# Reshaping a minibinder for a Curtobacterium DUF1844 protein

The target is a DUF1844 domain-containing protein from an unclassified Curtobacterium, and the sequence used here may be one domain of it. The site is a largely acidic helical surface with small nonpolar patches, flanked by loops.

Target sequence: MTNITPAAAAARENARTNGGQFGEQQHAEASAGVVRPLPKPEDFHQDFADAVRDADRAANGDSNDDEHDALIDLNAAAEGYLEAHRRAGTLDLDSIVTGPNGQQQPSFHAALKRMVDRTEEVTGDDGSNDDEFDHLNNFKEVVRSHFDLPEDDED

Starting minibinder, 76 residues: SLYFLTEEERKYYRDAAKYVMNSKELLDRLLRRERVYVRKVYDYLSALEKGEKPKDSVPVFEVLLEHFKEIIKMLQ

Predicted structure:
Amino acid sequence: MTNITPAAAAARENARTNGGQFGEQQHAEASAGVVRPLPKPEDFHQDFADAVRDADRAANGDSNDDEHDALIDLNAAAEGYLEAHRRAGTLDLDSIVTGPNGQQQPSFHAALKRMVDRTEEVTGDDGSNDDEFDHLNNFKEVVRSHFDLPEDDED
Amino acid sequence: SLYFLTEEERKYYRDAAKYVMNSKELLDRLLRRERVYVRKVYDYLSALEKGEKPKDSVPVFEVLLEHFKEIIKMLQ
């Protein structure tokens, strides 16, 4: 099933399981509508800028909900960006690069992938708000450094 | 940014997200990040229904929606 009809596919499975909690749904013909281009890596740049700004604001605030929201948005931008590079054949998880301080370090894509994996850990069953906060701060700085994004202190 | 859901799909996913958000039983089965995915999908589709600009971009919403589809599958 395409990603635009997984609920329809689940509805067909639910016919065998007494209809399920989401009820029966006629298969949507999403592909009968307008075909849209898949996102390219550059389509996420503004998302990263917005997500880092929101992460700065959440880190300076008192709301766990704002921290959760900022972390999820940042992580979703990273997931989409990496998938867009995978589709383009430009995903590079293996290279070692020389960082600004002269030290060897993983590629940006590898660093992002580790941030995405860490998000799953801190937002899982055993995660805590403190772990999420620490991770949000690390994640936003990895992204800020790579794209040379400003700190948002113009409020 | 591009919108790729039919109106029927938008209504279905919005109503499904609303249903999950209003069910303590279903929410209790979700991880912390999954509850946020549900809320963000609902917020996005509700904004579209109201003629408002959603907070998230189309590319980010596509990622959030994929997570929500996996949640629906798991809850069934």
């Amino acid at each position: 099933m395409t990603n635009i009809t997984p609920a329809a596919a689940a509805a067909r499975e639910n016919a065998r399981t007494n209809g399920g909690q989401f009820g029966e749904q006629q298969h949507a013909e999403a592909s009968a509508g307008v075909v849209r281009p898949l996102p390219k890596p550059e389509d996420f740049h503004q998302d990263f800028a917005d997500a880092v700004r929101d992460a700065d604001r959440a880190a300076n605030g008192d709301s766990n909900d704002d921290e959760h929201d900022a972390l999820i948005d940042l992580n979703a931008a990273a997931e989409g960006y990496l998938e867009a590079h995978r589709r383009a054949g430009t995903l590079d998880l293996d290279s070692i690069v020389t960082g600004p301080n002269g030290q060897q370090q993983p590629s940006f894509h590898a660093a992002l992938k580790r941030m995405v994996d860490r998000t799953e850990e801190v937002t899982g069953d055993d995660g805590s708000n403190d772990d999420e906060f620490d991770h949000l701060n690390n994640f936003k700085e990895v992204v800020r450094s790579h794209f040379d994004l400003p700190e948002d202190d113009e409020d | 940014s591009l919108y790729f859901l039919t109106e029927e799909e938008r209504k279905y996913y919005r109503d499904a997200a609303k249903y999950v958000m209003n069910s303590k039983e279903l929410l209790d089965r979700l991880l912390r990040r999954e509850r946020v995915y549900v809320r963000k999908v609902y917020d996005y589709l509700s904004a579209l229904e109201k003629g408002e600009k959603p907070k998230d971009s189309v590319p980010v919403f596509e990622v959030l929606l994929e997570h929500f589809k996996e949640i629906i599958k798991m809850l069934q």

Every structure and every change in binding described here comes from computation, not measurement. Each round makes one or two swaps in the working design, the best binder so far, and is judged against it.

## Round 1: E8W and V63A

Binder Glu8, in helix 1, grazes target Gln26, while Val63, in helix 4, rests against target Ala76 and Glu79. The pair is expected to hurt badly and is dropped. The variant cannot be placed reliably on the target. Alanine may leave a gap, or tryptophan may be too bulky, but the effects cannot be separated.

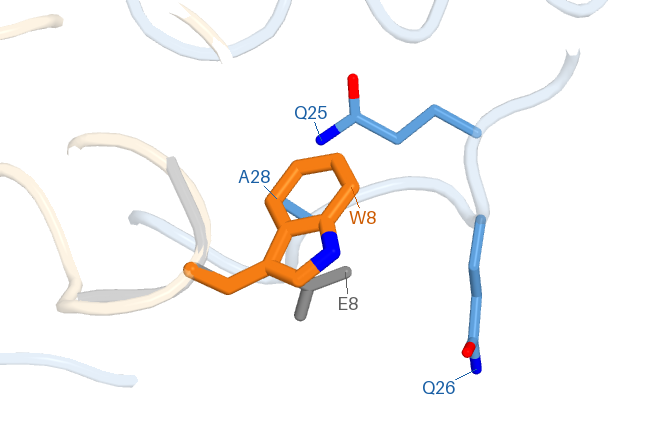
E8W on the earlier pose near target Gln25, Gln26 and Ala28, with the old side chain gray, the new one orange and target residues blue. Here and below, any dashes link polar atoms that lie close in one sampled model; the text counts only contacts that most of the models share.

## Round 2: S57L

Ser57, in a binder loop, hydrogen-bonds to target Asp47. Leucine here is predicted to be very harmful, so serine stays. No dependable binding mode emerges, plausibly because a greasy side chain replaces a small hydrogen-bond donor beside a carboxylate.

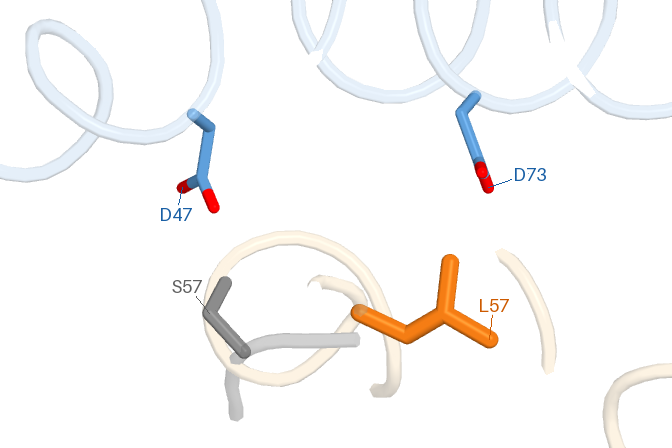
S57L overlaid on the earlier pose, with target Asp47 and Asp73.

## Round 3: V63Y

Binder Val63, against target Ala76 and Glu79, now changes alone. The swap is expected to hurt greatly and is discarded. The complex becomes uncertain. With alanine also part of a losing pair, this spot may suit a medium-sized nonpolar residue.

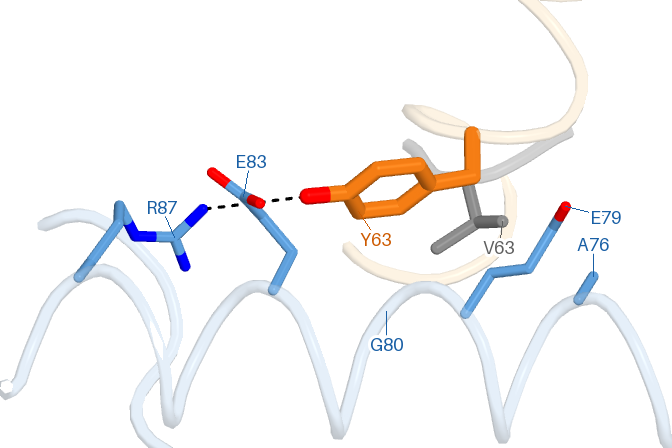
V63Y beside target Ala76, Glu79 and Gly80.

## Round 4: E49A

Glu49, in binder helix 3, has no stable contact with the target. Alanine is predicted to be helpful and enters the working design. It makes no lasting contact either, but the binder shifts. Binder Arg32 leaves target Val122, Gly127 and Ser128 for the Asn64 backbone, His68 and a salt bridge with Asp65. Shedding a negative charge may ease the approach to an acidic target, and alanine may also steady the helix.

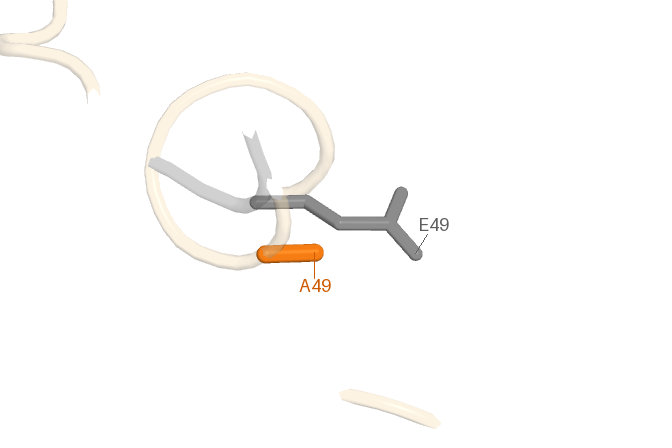
E49A, with no target residue near enough to draw.

## Round 5: R39N

Binder Arg39, in helix 3, forms a salt bridge with target Asp69. The prediction is that this swap is very harmful, and arginine remains. The variant finds no convincing placement. Short, neutral asparagine probably cannot supply arginine's reach or charge.

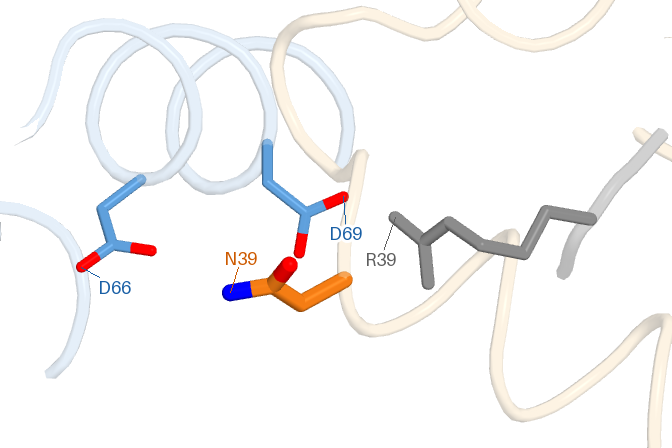
R39N on the earlier pose, near target Asp66 and Asp69.

## Round 6: E8M and R33H

Binder Glu8 brushes target Ala28. Binder Arg33, in helix 3, lies against target Ile72, Glu120 and Thr123, hydrogen-bonding to the last two. Together the swaps are expected to hurt severely, and neither is kept. With no trustworthy complex, the cause is unclear: histidine's ring may fit poorly, or replacing Glu8 may be costly.

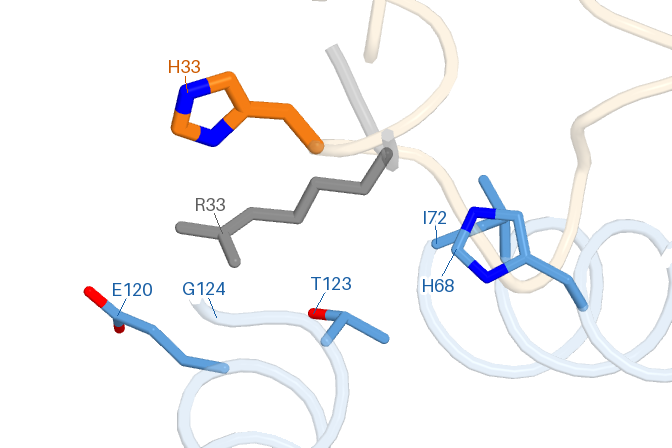
R33H on the earlier pose, among target Ile72, Glu120 and Thr123.

## Round 7: Y12V and R39S

Binder Tyr12, in helix 1, leans on target Phe22 and Gln25, and Arg39 pairs with target Asp69. This combination is predicted to be highly harmful and is set aside. Its placement is unresolved. Round 5 suggests that losing arginine could be enough, though valine may contribute.

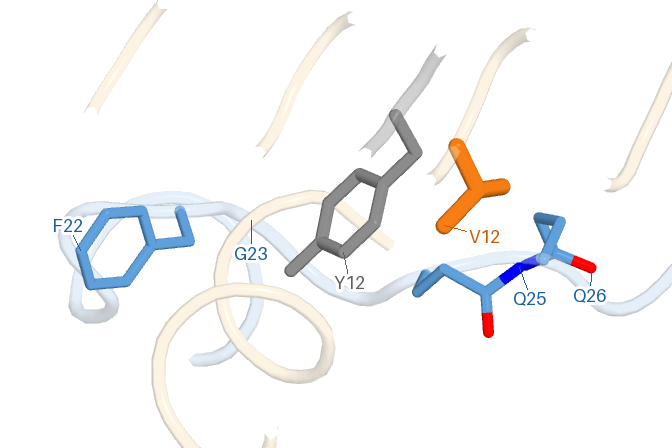
Y12V overlaid on the earlier pose, beside target Phe22 and Gln25.

## Round 8: Y37V

Tyr37, in binder helix 3, sits against target Ile72. Valine is expected to hurt a great deal, so tyrosine stays. The smaller residue loses touch with the target, and the shifted binder gives up hydrogen bonds to the backbone of target Asn64 and Thr123. The large ring may help seat this helix.

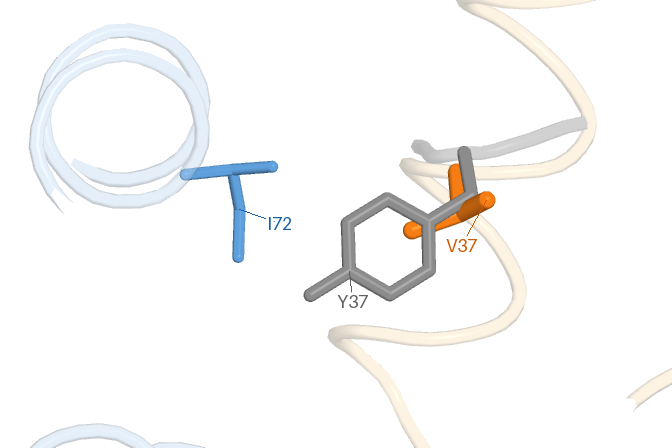
Y37V next to target Ile72.

## Round 9: P59R and E62R

In binder helix 4, Pro59 nestles against target Pro39 and Phe44, while Glu62 touches target Pro39 and forms a salt bridge with target Arg36. The two arginines are predicted to be very harmful and are rejected. Binder Arg59 reaches target Asp43 instead, and Arg62 only skims the target's loop. Losing the nonpolar fit, the charge pair or both probably outweighs any added attraction to an acidic protein.

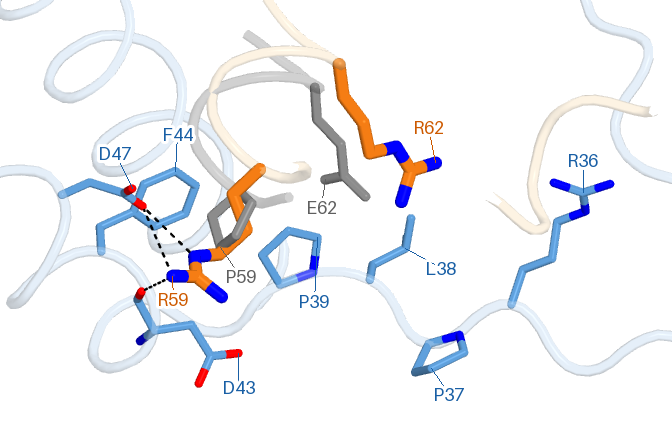
P59R and E62R with target Arg36, Pro39, Asp43 and Phe44.

## Round 10: L31E and V36S

Binder Leu31, in a loop, lightly contacts target Asp125, and Val36, in helix 3, rests on target Ile72. These swaps are expected to help, and both join the working design. Binder Ser36 hydrogen-bonds to target His68, and a shift brings binder Tyr3 onto target Pro37 and binder Lys40 onto target Ile72. Those gains may offset placing Glu31 near the like charge of target Asp125, but neither swap is tested alone.

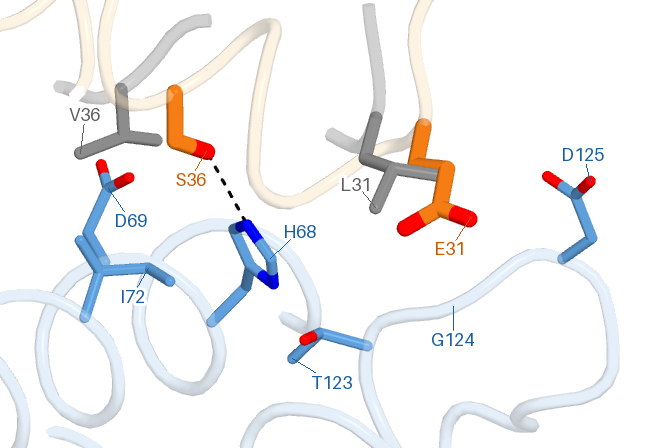
V36S and L31E with target His68, Ile72 and Asp125.

## Round 11: Y12F and R33K

Binder Tyr12 now lacks a steady partner, while Arg33 still meets target Ile72, Glu120 and Thr123. The pair is predicted to be harmful and is left out. Binder Lys33 forms a salt bridge with target Glu120 but lacks arginine's hydrogen bonds, and binder Tyr3 loses its bond to the target's Pro37 backbone. The contacts do not settle which change matters.

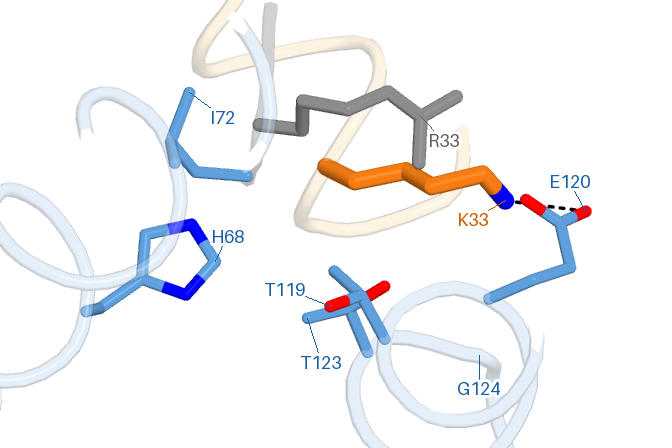
R33K near target Ile72, Glu120 and Thr123.

## Round 12: D56T and L64F

Asp56, in a binder loop, sits near the like-charged target Asp73, and Leu64, in helix 4, just reaches target Ala76. Predicted to be helpful, this pair is carried forward. Binder Phe64 covers target Ile72 and Ala76, Thr56 only grazes target Asp73, and binder Val60 gains target Phe44, although Tyr37 loosens from target Ile72. Reduced repulsion and fuller nonpolar packing are both plausible causes.

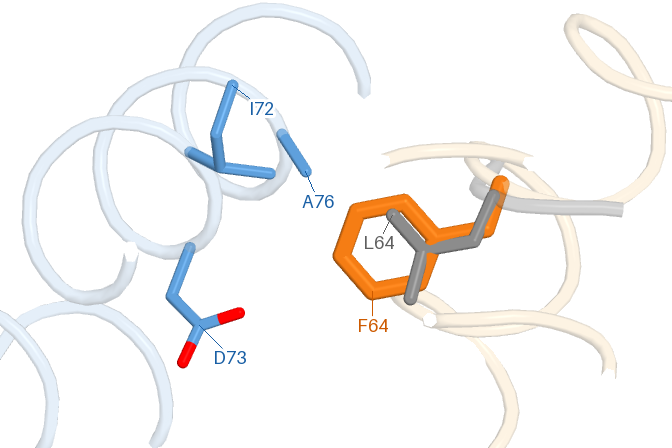
L64F beside target Ile72, Asp73 and Ala76.

## Round 13: R35M and H67Y

Binder Arg35, in helix 3, has no lasting contact, whereas His67, in helix 4, hydrogen-bonds to target Glu79. Changing both is expected to hurt badly, so neither changes in the working design. Binder Tyr67 merely brushes target Glu83, Arg86 and Arg87 as the pose moves. The lost hydrogen bond or the lost positive charge could be responsible.

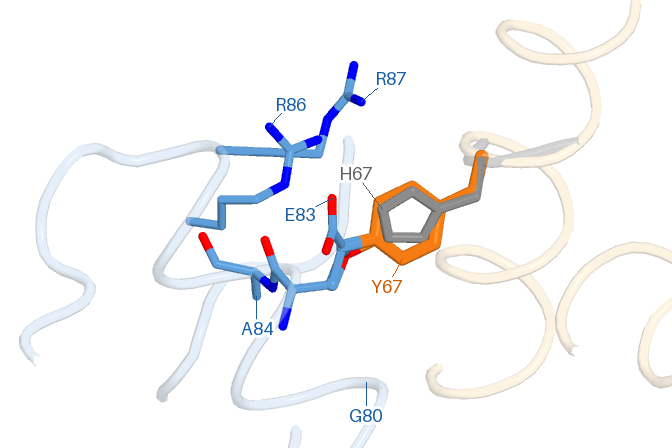
H67Y near target Glu83, Arg86 and Arg87, with the old binder laid onto the new pose.

## Round 14: I72L

The binder's own Ile72, in helix 4, touches target Phe22. Leucine is predicted to be harmless but no improvement, and is not adopted. The binder shifts and the contact fades, suggesting that it contributes little by itself.

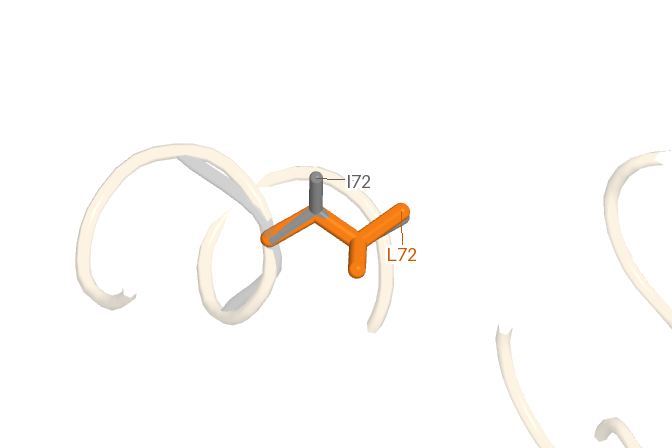
I72L with the old binder laid onto the new pose and no target residue in range.

## Round 15: R33Q and M74I

Binder Arg33 contacts target Glu120 and Thr123 and bonds to their backbones. Binder Met74, in helix 4, has no regular partner. The swaps are expected neither to help nor to hurt, leaving the working design unchanged. Gln33 retains only contact with target Thr123, and Ile74 gains none, so arginine appears replaceable in this setting.

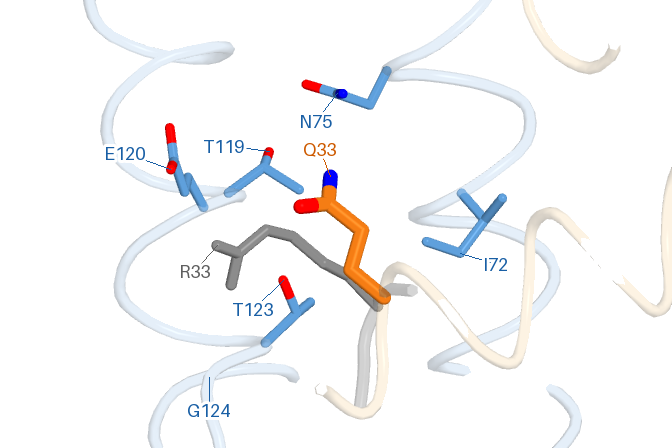
R33Q with target Ile72, Glu120 and Thr123.

## Round 16: Y13K and Y37L

Binder Tyr13, in helix 1, makes no stable contact, and Tyr37 now skims target Ile72, Asn75 and Glu79. This pair is predicted to be severely harmful and is dropped. No reliable complex results. As in round 8, removing the Tyr37 ring may unsettle the binder, though Tyr13 could also support its fold.

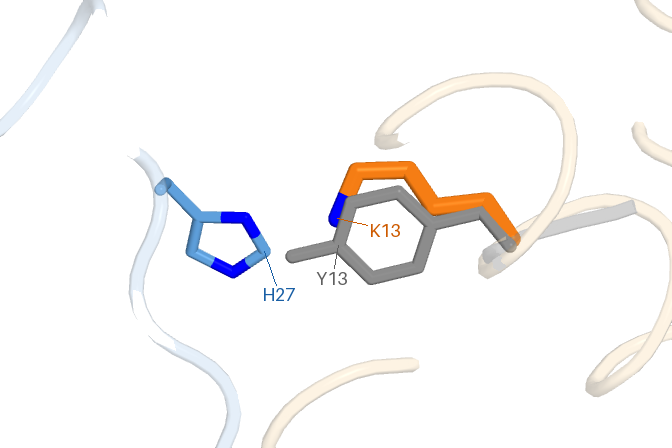
Y13K overlaid on the earlier pose, near target His27.

## Round 17: F4L and Y19F

Phe4, in the binder's opening loop, lies against target Arg36, and Tyr19, in helix 1, against target Ile4. The change is predicted to be harmless, without benefit, and is not retained. Binder Leu4 preserves its contact, while Phe19 and Tyr3 lose theirs. Position 4 apparently does not require a ring.

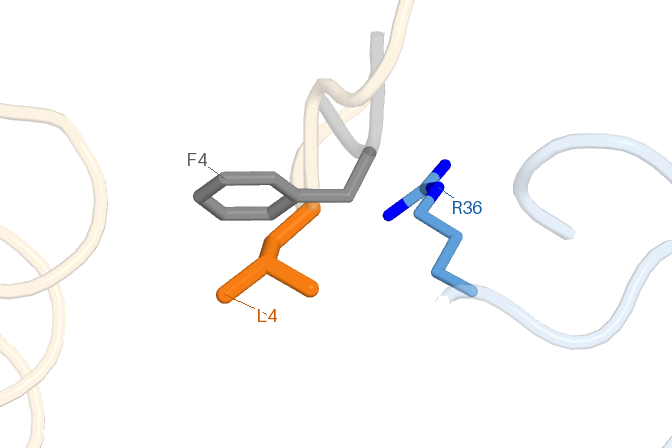
F4L beside target Arg36.

## Round 18: L26V and K40Y

Binder Leu26, in helix 2, grazes target Thr2. Binder Lys40, in helix 3, touches target Ile72 and forms salt bridges with Asp69 and Asp73. The expected effect is neutral, so the working design stands. Val26 loses contact, while Tyr40 stays on target Ile72 and hydrogen-bonds to Asp73. Binder Arg39 regains target Asp69, perhaps compensating for bridges lost by binder Lys40 and Lys55.

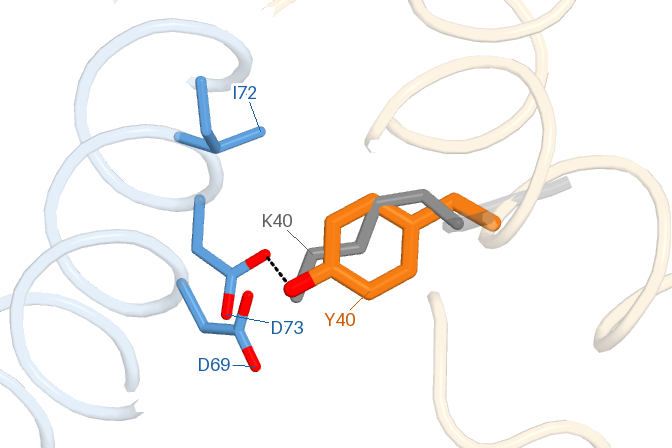
K40Y among target Asp69, Ile72 and Asp73.

## Round 19: A16D and R29K

Binder Ala16, in helix 1, meets target Phe22, and Arg29, in helix 2, has no steady contact. These swaps are predicted to be harmless but bring no gain, and are not kept. Binder Asp16 forms a salt bridge with target Arg12, possibly balancing the lost packing, while Lys29 stays unengaged.

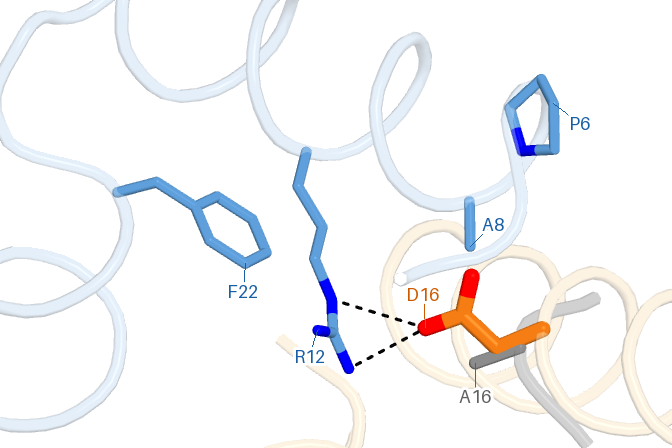
A16D with target Arg12 and Phe22.

## The final design and what this target wants

The best design carries E49A, L31E, V36S, D56T and L64F, which together are expected to help greatly relative to the start.

Final sequence: SLYFLTEEERKYYRDAAKYVMNSKELLDRLERRERSYVRKVYDYLSALAKGEKPKTSVPVFEVFLEHFKEIIKMLQ

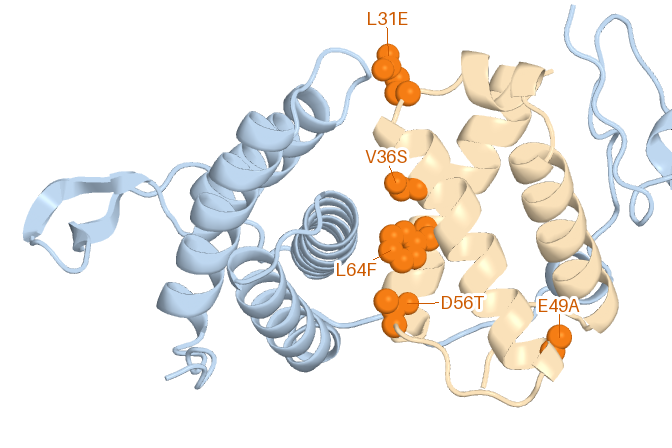
The final complex, with the target pale blue, the binder pale orange and side chains that differ from the start as orange spheres.

The predictions favor a nonpolar face on binder helix 4: Pro59 and Val60 against target Phe44, medium-sized Val63 against target Ala76, and Phe64 across target Ile72 and Ala76. Around it, they favor hydrogen bonds from binder Ser57 to target Asp47 and, on evidence from paired swaps, from binder Ser36 and His67 to target His68 and Glu79, respectively.

They also favor positive or neutral polar groups facing the acidic patch at target Asp69 and Asp73, and alanine over glutamate at binder position 49. Binder Arg39 and Tyr37 seem worth preserving, although neither has a firm contact in the final model. Binder positions 4, 16, 19, 33, 40 and 72 each tolerate at least one alternative.

The changes to avoid, as modelled, are a bulky hydrophobe at binder position 57, a large ring at 63, and shorter side chains at 37 or 39. Positive charge needs careful placement even against this acidic target, since adding arginines at both 59 and 62 is predicted to be very harmful.